Q: What surface does the binder cover?

A: A mostly helical patch on a type II toxin-antitoxin RelE/ParE family toxin from the Parcubacteria group, where hydrophobic side chains lie among charged ones. The structures and outcomes here are all predictions, and real binding may differ.

Q: The target sequence is: MDKIKKALRKLDAKEQKLVREALILLKAGQYDTLDLKKLKGRDDIYRIRKGSIRIIFRKDRAGKIYILAIERRSNTTYNF

The starting minibinder, 81 residues long and our first reference, is: QKIREIAEKYRELFEELRREASERNPEEFEFVKDSFQFIIELLAGIGEDSPERIIRAAKRLLEELIREFEELLKRVKEQNQ

The two are predicted to dock like this:
């Protein structure tokens, strides 16, 4: 939980709001509004895309959601 | 405002249930407490200018949390027999 809190705090205020809203929808079971994809090689790990931000989570057989990572992708890479 | 009031009431319920159950299964209650605190922190960022869909989802989350806590408390009381 501390790791996810730290990742969230690294985002700017607009990005934090978008991620918080996506996580609320995910926890409420409203998947239709999320850009959600299953990760290759695992049947229980998924990814949500929100602009340049990815949220990685696991869903167990009971339907419980575990947030694994929140990360920024391509914008950070191109700024080298 | 309304979501913040519900979150405060829910926090009081958390503390009460934690006191009743922490002596029996402290590890389990710490895990459940941490999970619920994360959800409460997500909801704290929701204001009156949030989309209606998000506000409705947040209310649904709070209602589900209350039910899950009540079920946990019921199971703990049954184990005390």

After L42V+A44K, does the binder attach better than before?

A: Yes, it is predicted to attach better. In binder helix 2, V42 keeps leucine's contacts with target R20 and L23 and adds I24. Position 44, previously without a steady partner, now puts a positive charge near target K5, while binder E41 gains a salt bridge to target R20. The pair becomes the reference, though this mutant cannot separate their effects.

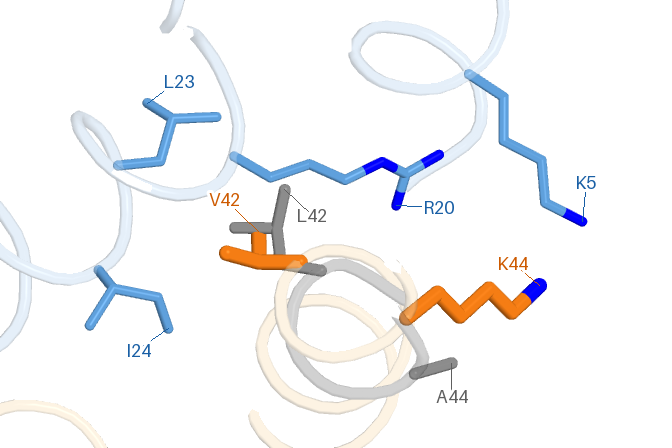
L42V+A44K beside target K5, R20, L23 and I24, with old side chains gray, new ones orange and target residues blue. These views use one predicted model apiece and draw its polar contacts as dashes; the description keeps to bonds found in a majority of the models.

Q: Does L61A strengthen binding?

A: No, predicted binding gets weaker. In helix 3, L61 rests against target K27 and A28; with alanine, the binder has no reliable placement. A methyl group is probably too short to cover that patch.

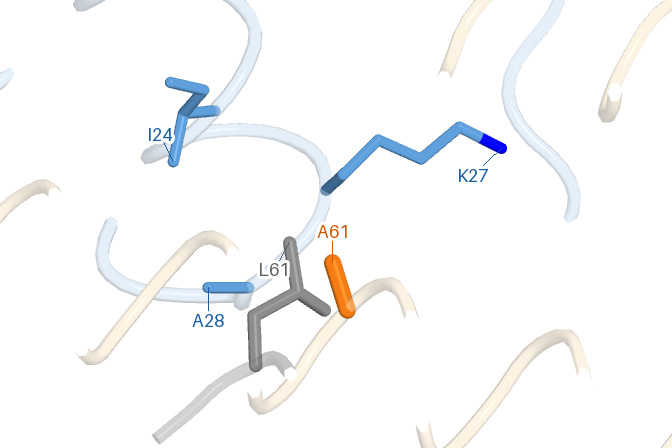
L61A beside target I24, K27 and A28.

Q: How does P51S affect affinity?

A: Predicted affinity increases, and the mutation is kept. The loop proline only grazes target E21, serine has no lasting contact, and binder V42 loses touch with target R20. These contacts do not explain the gain.

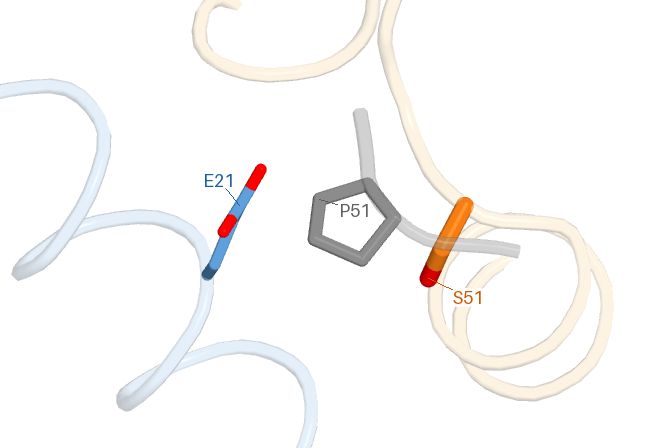
P51S near target E21.

Q: Does the F38L+V42W mutant still hold on as well?

A: No, it is expected to hold on far less well, and its position becomes uncertain. In the reference, F38 in helix 2 nestles among target I4, L23, K27 and I67, while V42 meets target L23 and I24. Removing the ring may leave a gap, and tryptophan may crowd the interface.

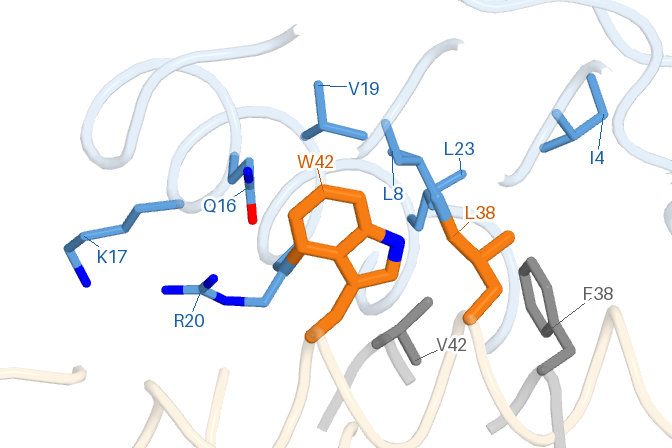
F38L+V42W with target residues including I4, R20 and L23.

Q: Is going back with V42L bad news for binding?

A: Yes, predicted binding suffers. Both side chains touch target L23 and I24, but with leucine, binder Q37 loses target M1. This isolates a preference for valine, whose smaller size may let helix 2 seat better.

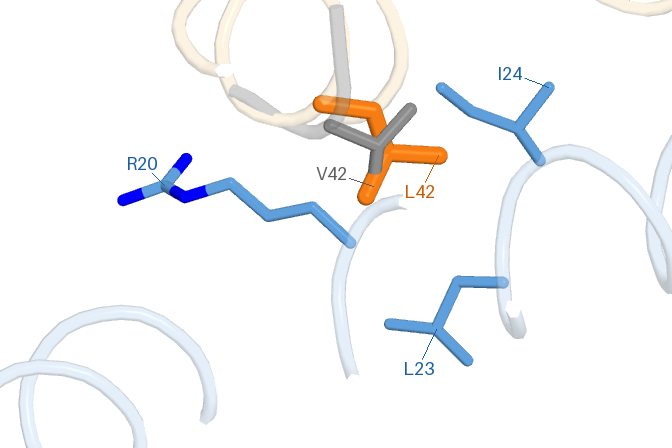
V42L beside target R20, L23 and I24.

Q: True or false: F31E makes the binder weaker.

A: False, it is predicted to become stronger. In helix 2, F31 lies against target K64, whereas E31 forms a salt bridge with it, plausibly a better match for a positive side chain. Binder S50 also gains a hydrogen bond to target K17. This is the new reference.

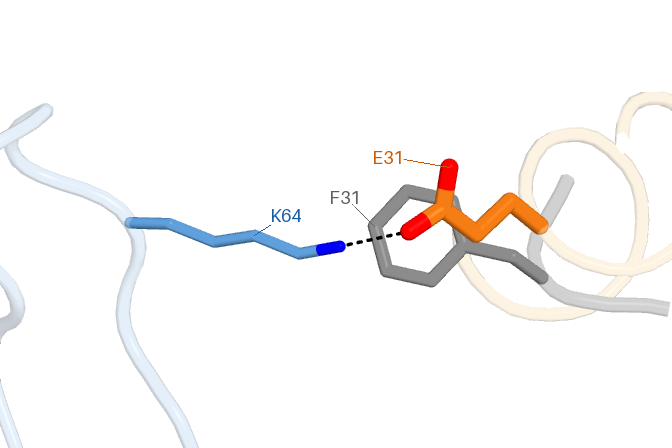
F31E beside target K64.

Q: After V42I+L61V, does the binder attach better?

A: No, it attaches less well in the prediction. I42 keeps target L23 and I24, and V61 touches target A28 as well as K27. Binder L43 reaches target I24, but the S50 hydrogen bond disappears. Either mutation could be responsible.

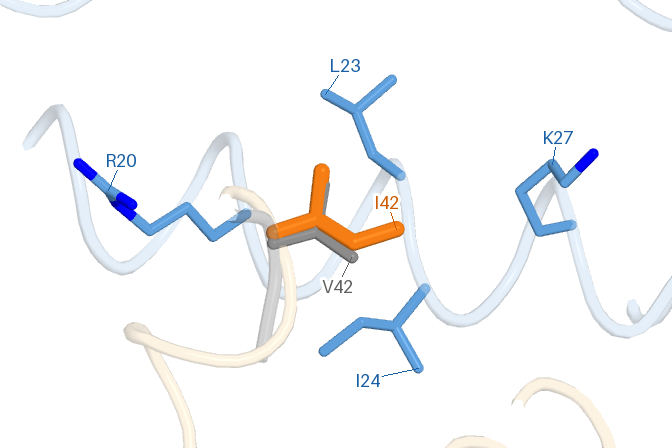
V42I beside target R20, L23, I24 and K27.

Q: Does I54M+L61V strengthen binding?

A: No, computed binding weakens. In helix 3, M54 adds target I24 to isoleucine's partners, E21 and L25, and V61 again adds A28. Meanwhile, binder Q37 and E41 lose target M1, and binder F38 loses target I67, suggesting that changes in helix 3 disturb the seating of helix 2.

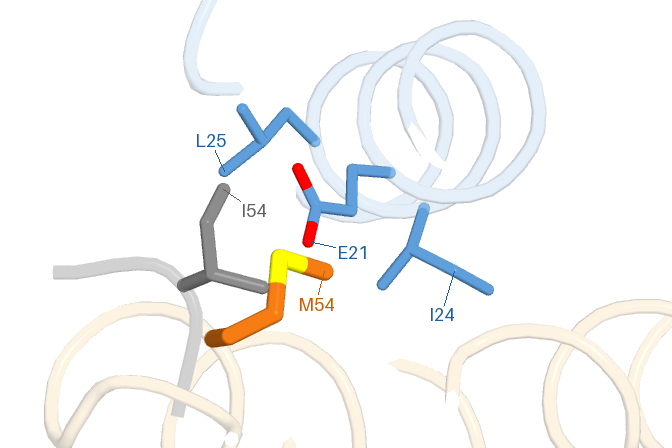
I54M beside target E21, I24 and L25.

Q: What does G45A+E78A do to affinity?

A: Predicted affinity decreases sharply, with no dependable bound arrangement. In the reference, the backbone of G45 in helix 2 hydrogen-bonds to target K17, while E78 in helix 3 has no steady target partner. The contacts cannot assign the blame.

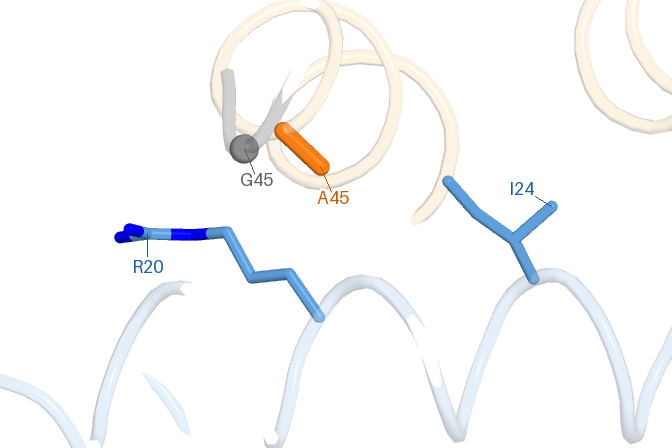
G45A near target R20 and I24.

Q: With I54M alone, does the binder hold on as well?

A: No, its modelled hold is far weaker. Methionine again reaches target I24 alongside E21 and L25, but binder S50 loses its bond to target K17. The stiffer, branched isoleucine may fit better despite its shorter reach.

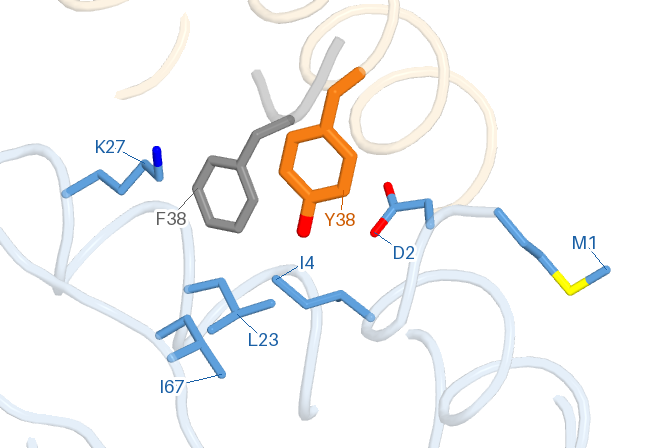
F38Y beside target I4, L23, K27 and I67.

Q: And is F38Y+A58L, which comes just before that single mutation, bad news?

A: Yes, against the same reference, predicted binding suffers badly, and no convincing complex emerges. Tyrosine adds a hydroxyl where F38 meets the largely nonpolar surface of target I4, L23, K27 and I67. Leucine adds bulk in helix 3, where A58 only brushes target I24. Either could spoil the fit.

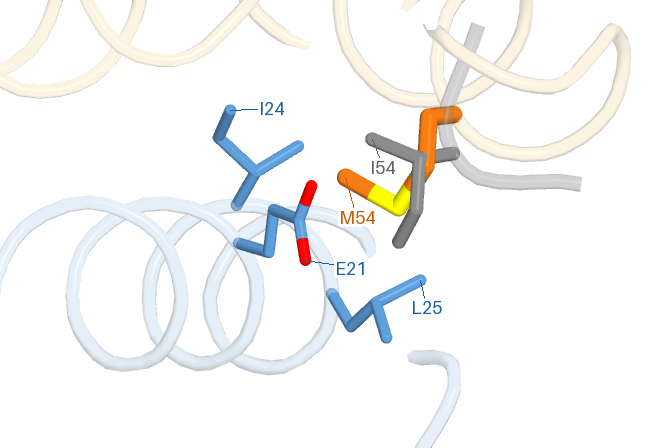
I54M with target E21, I24 and L25.

Q: True or false: E31Y+A58S makes the binder weaker.

A: True, it is predicted to be much weaker. Y31 trades the salt bridge with target K64 for a glancing touch, and S58, like alanine, hardly meets target I24. Binder R53 gains target L25, but binder F38 and K44 lose target I67 and R20, respectively. The missing charge pair is a plausible cause, though not an isolated one.

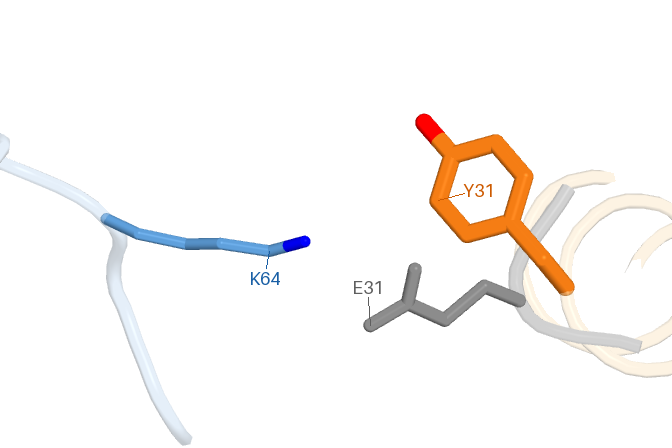
E31Y beside target K64.

Q: After K44Q+L61M, does the binder attach better?

A: No, it is expected to attach far less well. K44 lies along target R20, which Q44 only skims. M61 keeps target K27 and, like binder A58, gains target I24. However, binder E41 loses target M1, and G45 loses its backbone bond to target K17, so helix 2 may be less well anchored.

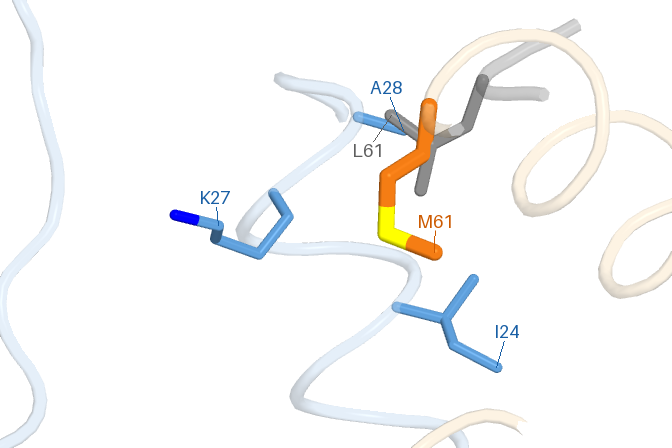
L61M beside target I24, K27 and A28.

Q: Does L61V alone strengthen binding?

A: No, predicted binding gets weaker. Valine keeps target K27 and adds A28, binder A58 meets target I24, and target R20 exchanges binder K44 for V42. Together with L61A, this suggests that leucine's length and shape matter here.

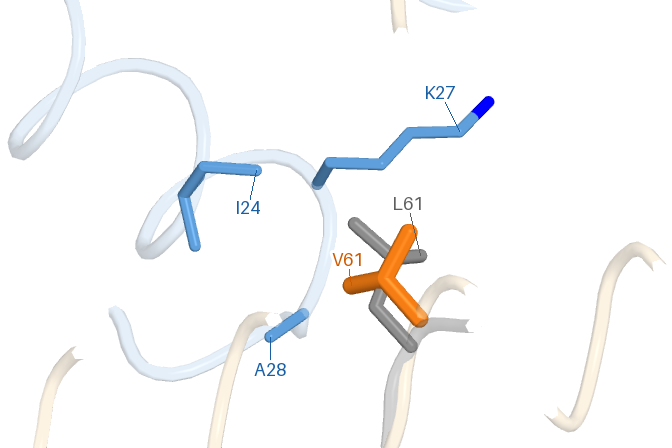
L61V beside target I24, K27 and A28.

Q: What is the effect of G45A+L65D on affinity?

A: Predicted affinity increases, making this the reference. A45 retains the backbone bond to target K17 and adds packing against K17 and R20. Position 65 in helix 3 has no steady target contact before or after. Binder R53 gains target L25 and L61 gains target I24, although F38 loses target I67, the S50 bond goes, and K44 nears the like charge of target R20. Alanine generally suits helices, but G45A fares very poorly with E78A, so the accompanying mutation appears to matter.

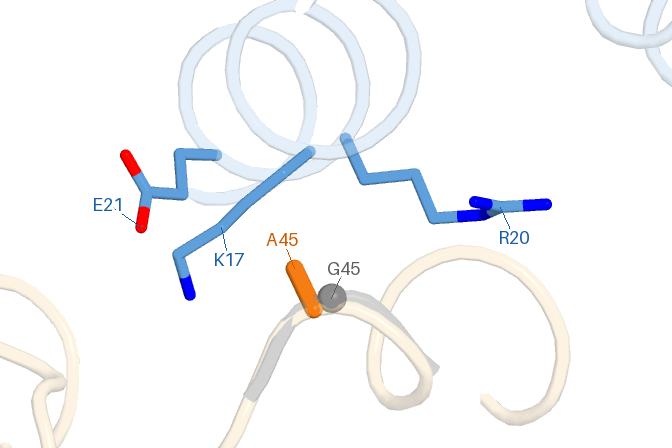
G45A beside target K17, R20 and E21.

Q: Does the E41D+L61A mutant still hold on as well?

A: No, its computed hold is far weaker, with no trustworthy placement. In helix 2, E41 touches target M1, K5 and L8 and makes both a salt bridge and a backbone hydrogen bond with R20. The shorter aspartate may not span those partners. L61A, already unfavorable alone, trims the side chain covering target I24, K27 and A28.

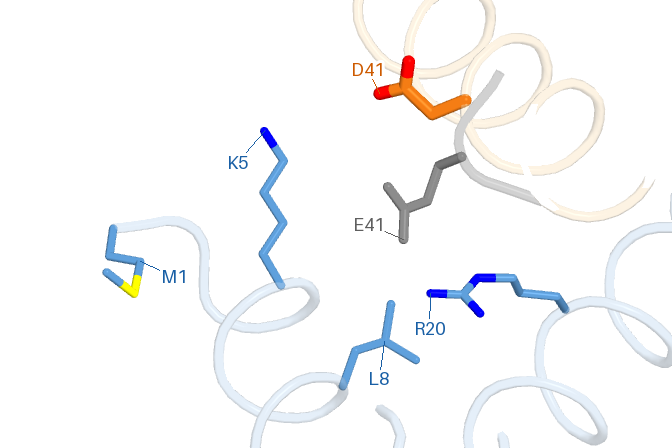
E41D beside target M1, K5, L8 and R20.

Q: Which design is best overall?

A: The one carrying F31E+L42V+A44K+G45A+P51S+L65D. It is predicted to bind far better than the start, with a confidently modelled interface. Its sequence is: QKIREIAEKYRELFEELRREASERNPEEFEEVKDSFQFIIEVLKAIGEDSSERIIRAAKRLLEEDIREFEELLKRVKEQNQ

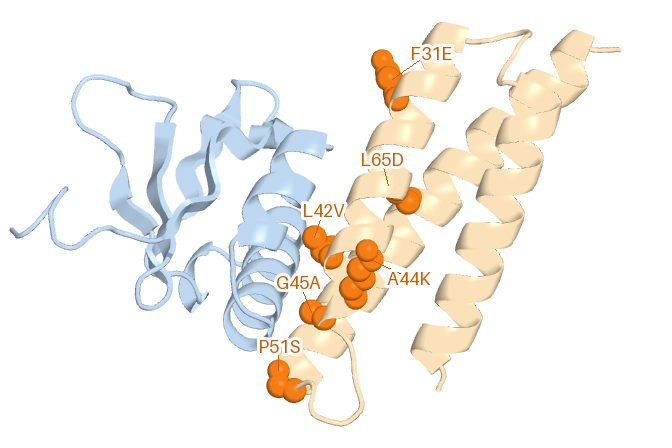
The final complex, with the target pale blue, the binder pale orange and side chains that differ from the start as orange spheres.

Q: What does this target want from a binder?

A: The predictions favor closely sized hydrophobic side chains on helices 2 and 3, covering target L23, I24, L25 and their neighbors. Single mutations support binder V42, I54 and L61, while the case for aromatic F38 and small A45 rests on paired ones. Around that center, they favor acidic residues facing the target's positive charges: E31 for target K64, E41 for target R20, and the unvaried D49 for target K17.

They argue against enlarging position 42, placing methionine at 54 or shortening 61, and suggest caution in replacing F38 or E41. An added local contact is no guarantee of improvement, since it often comes with losses elsewhere in the interface.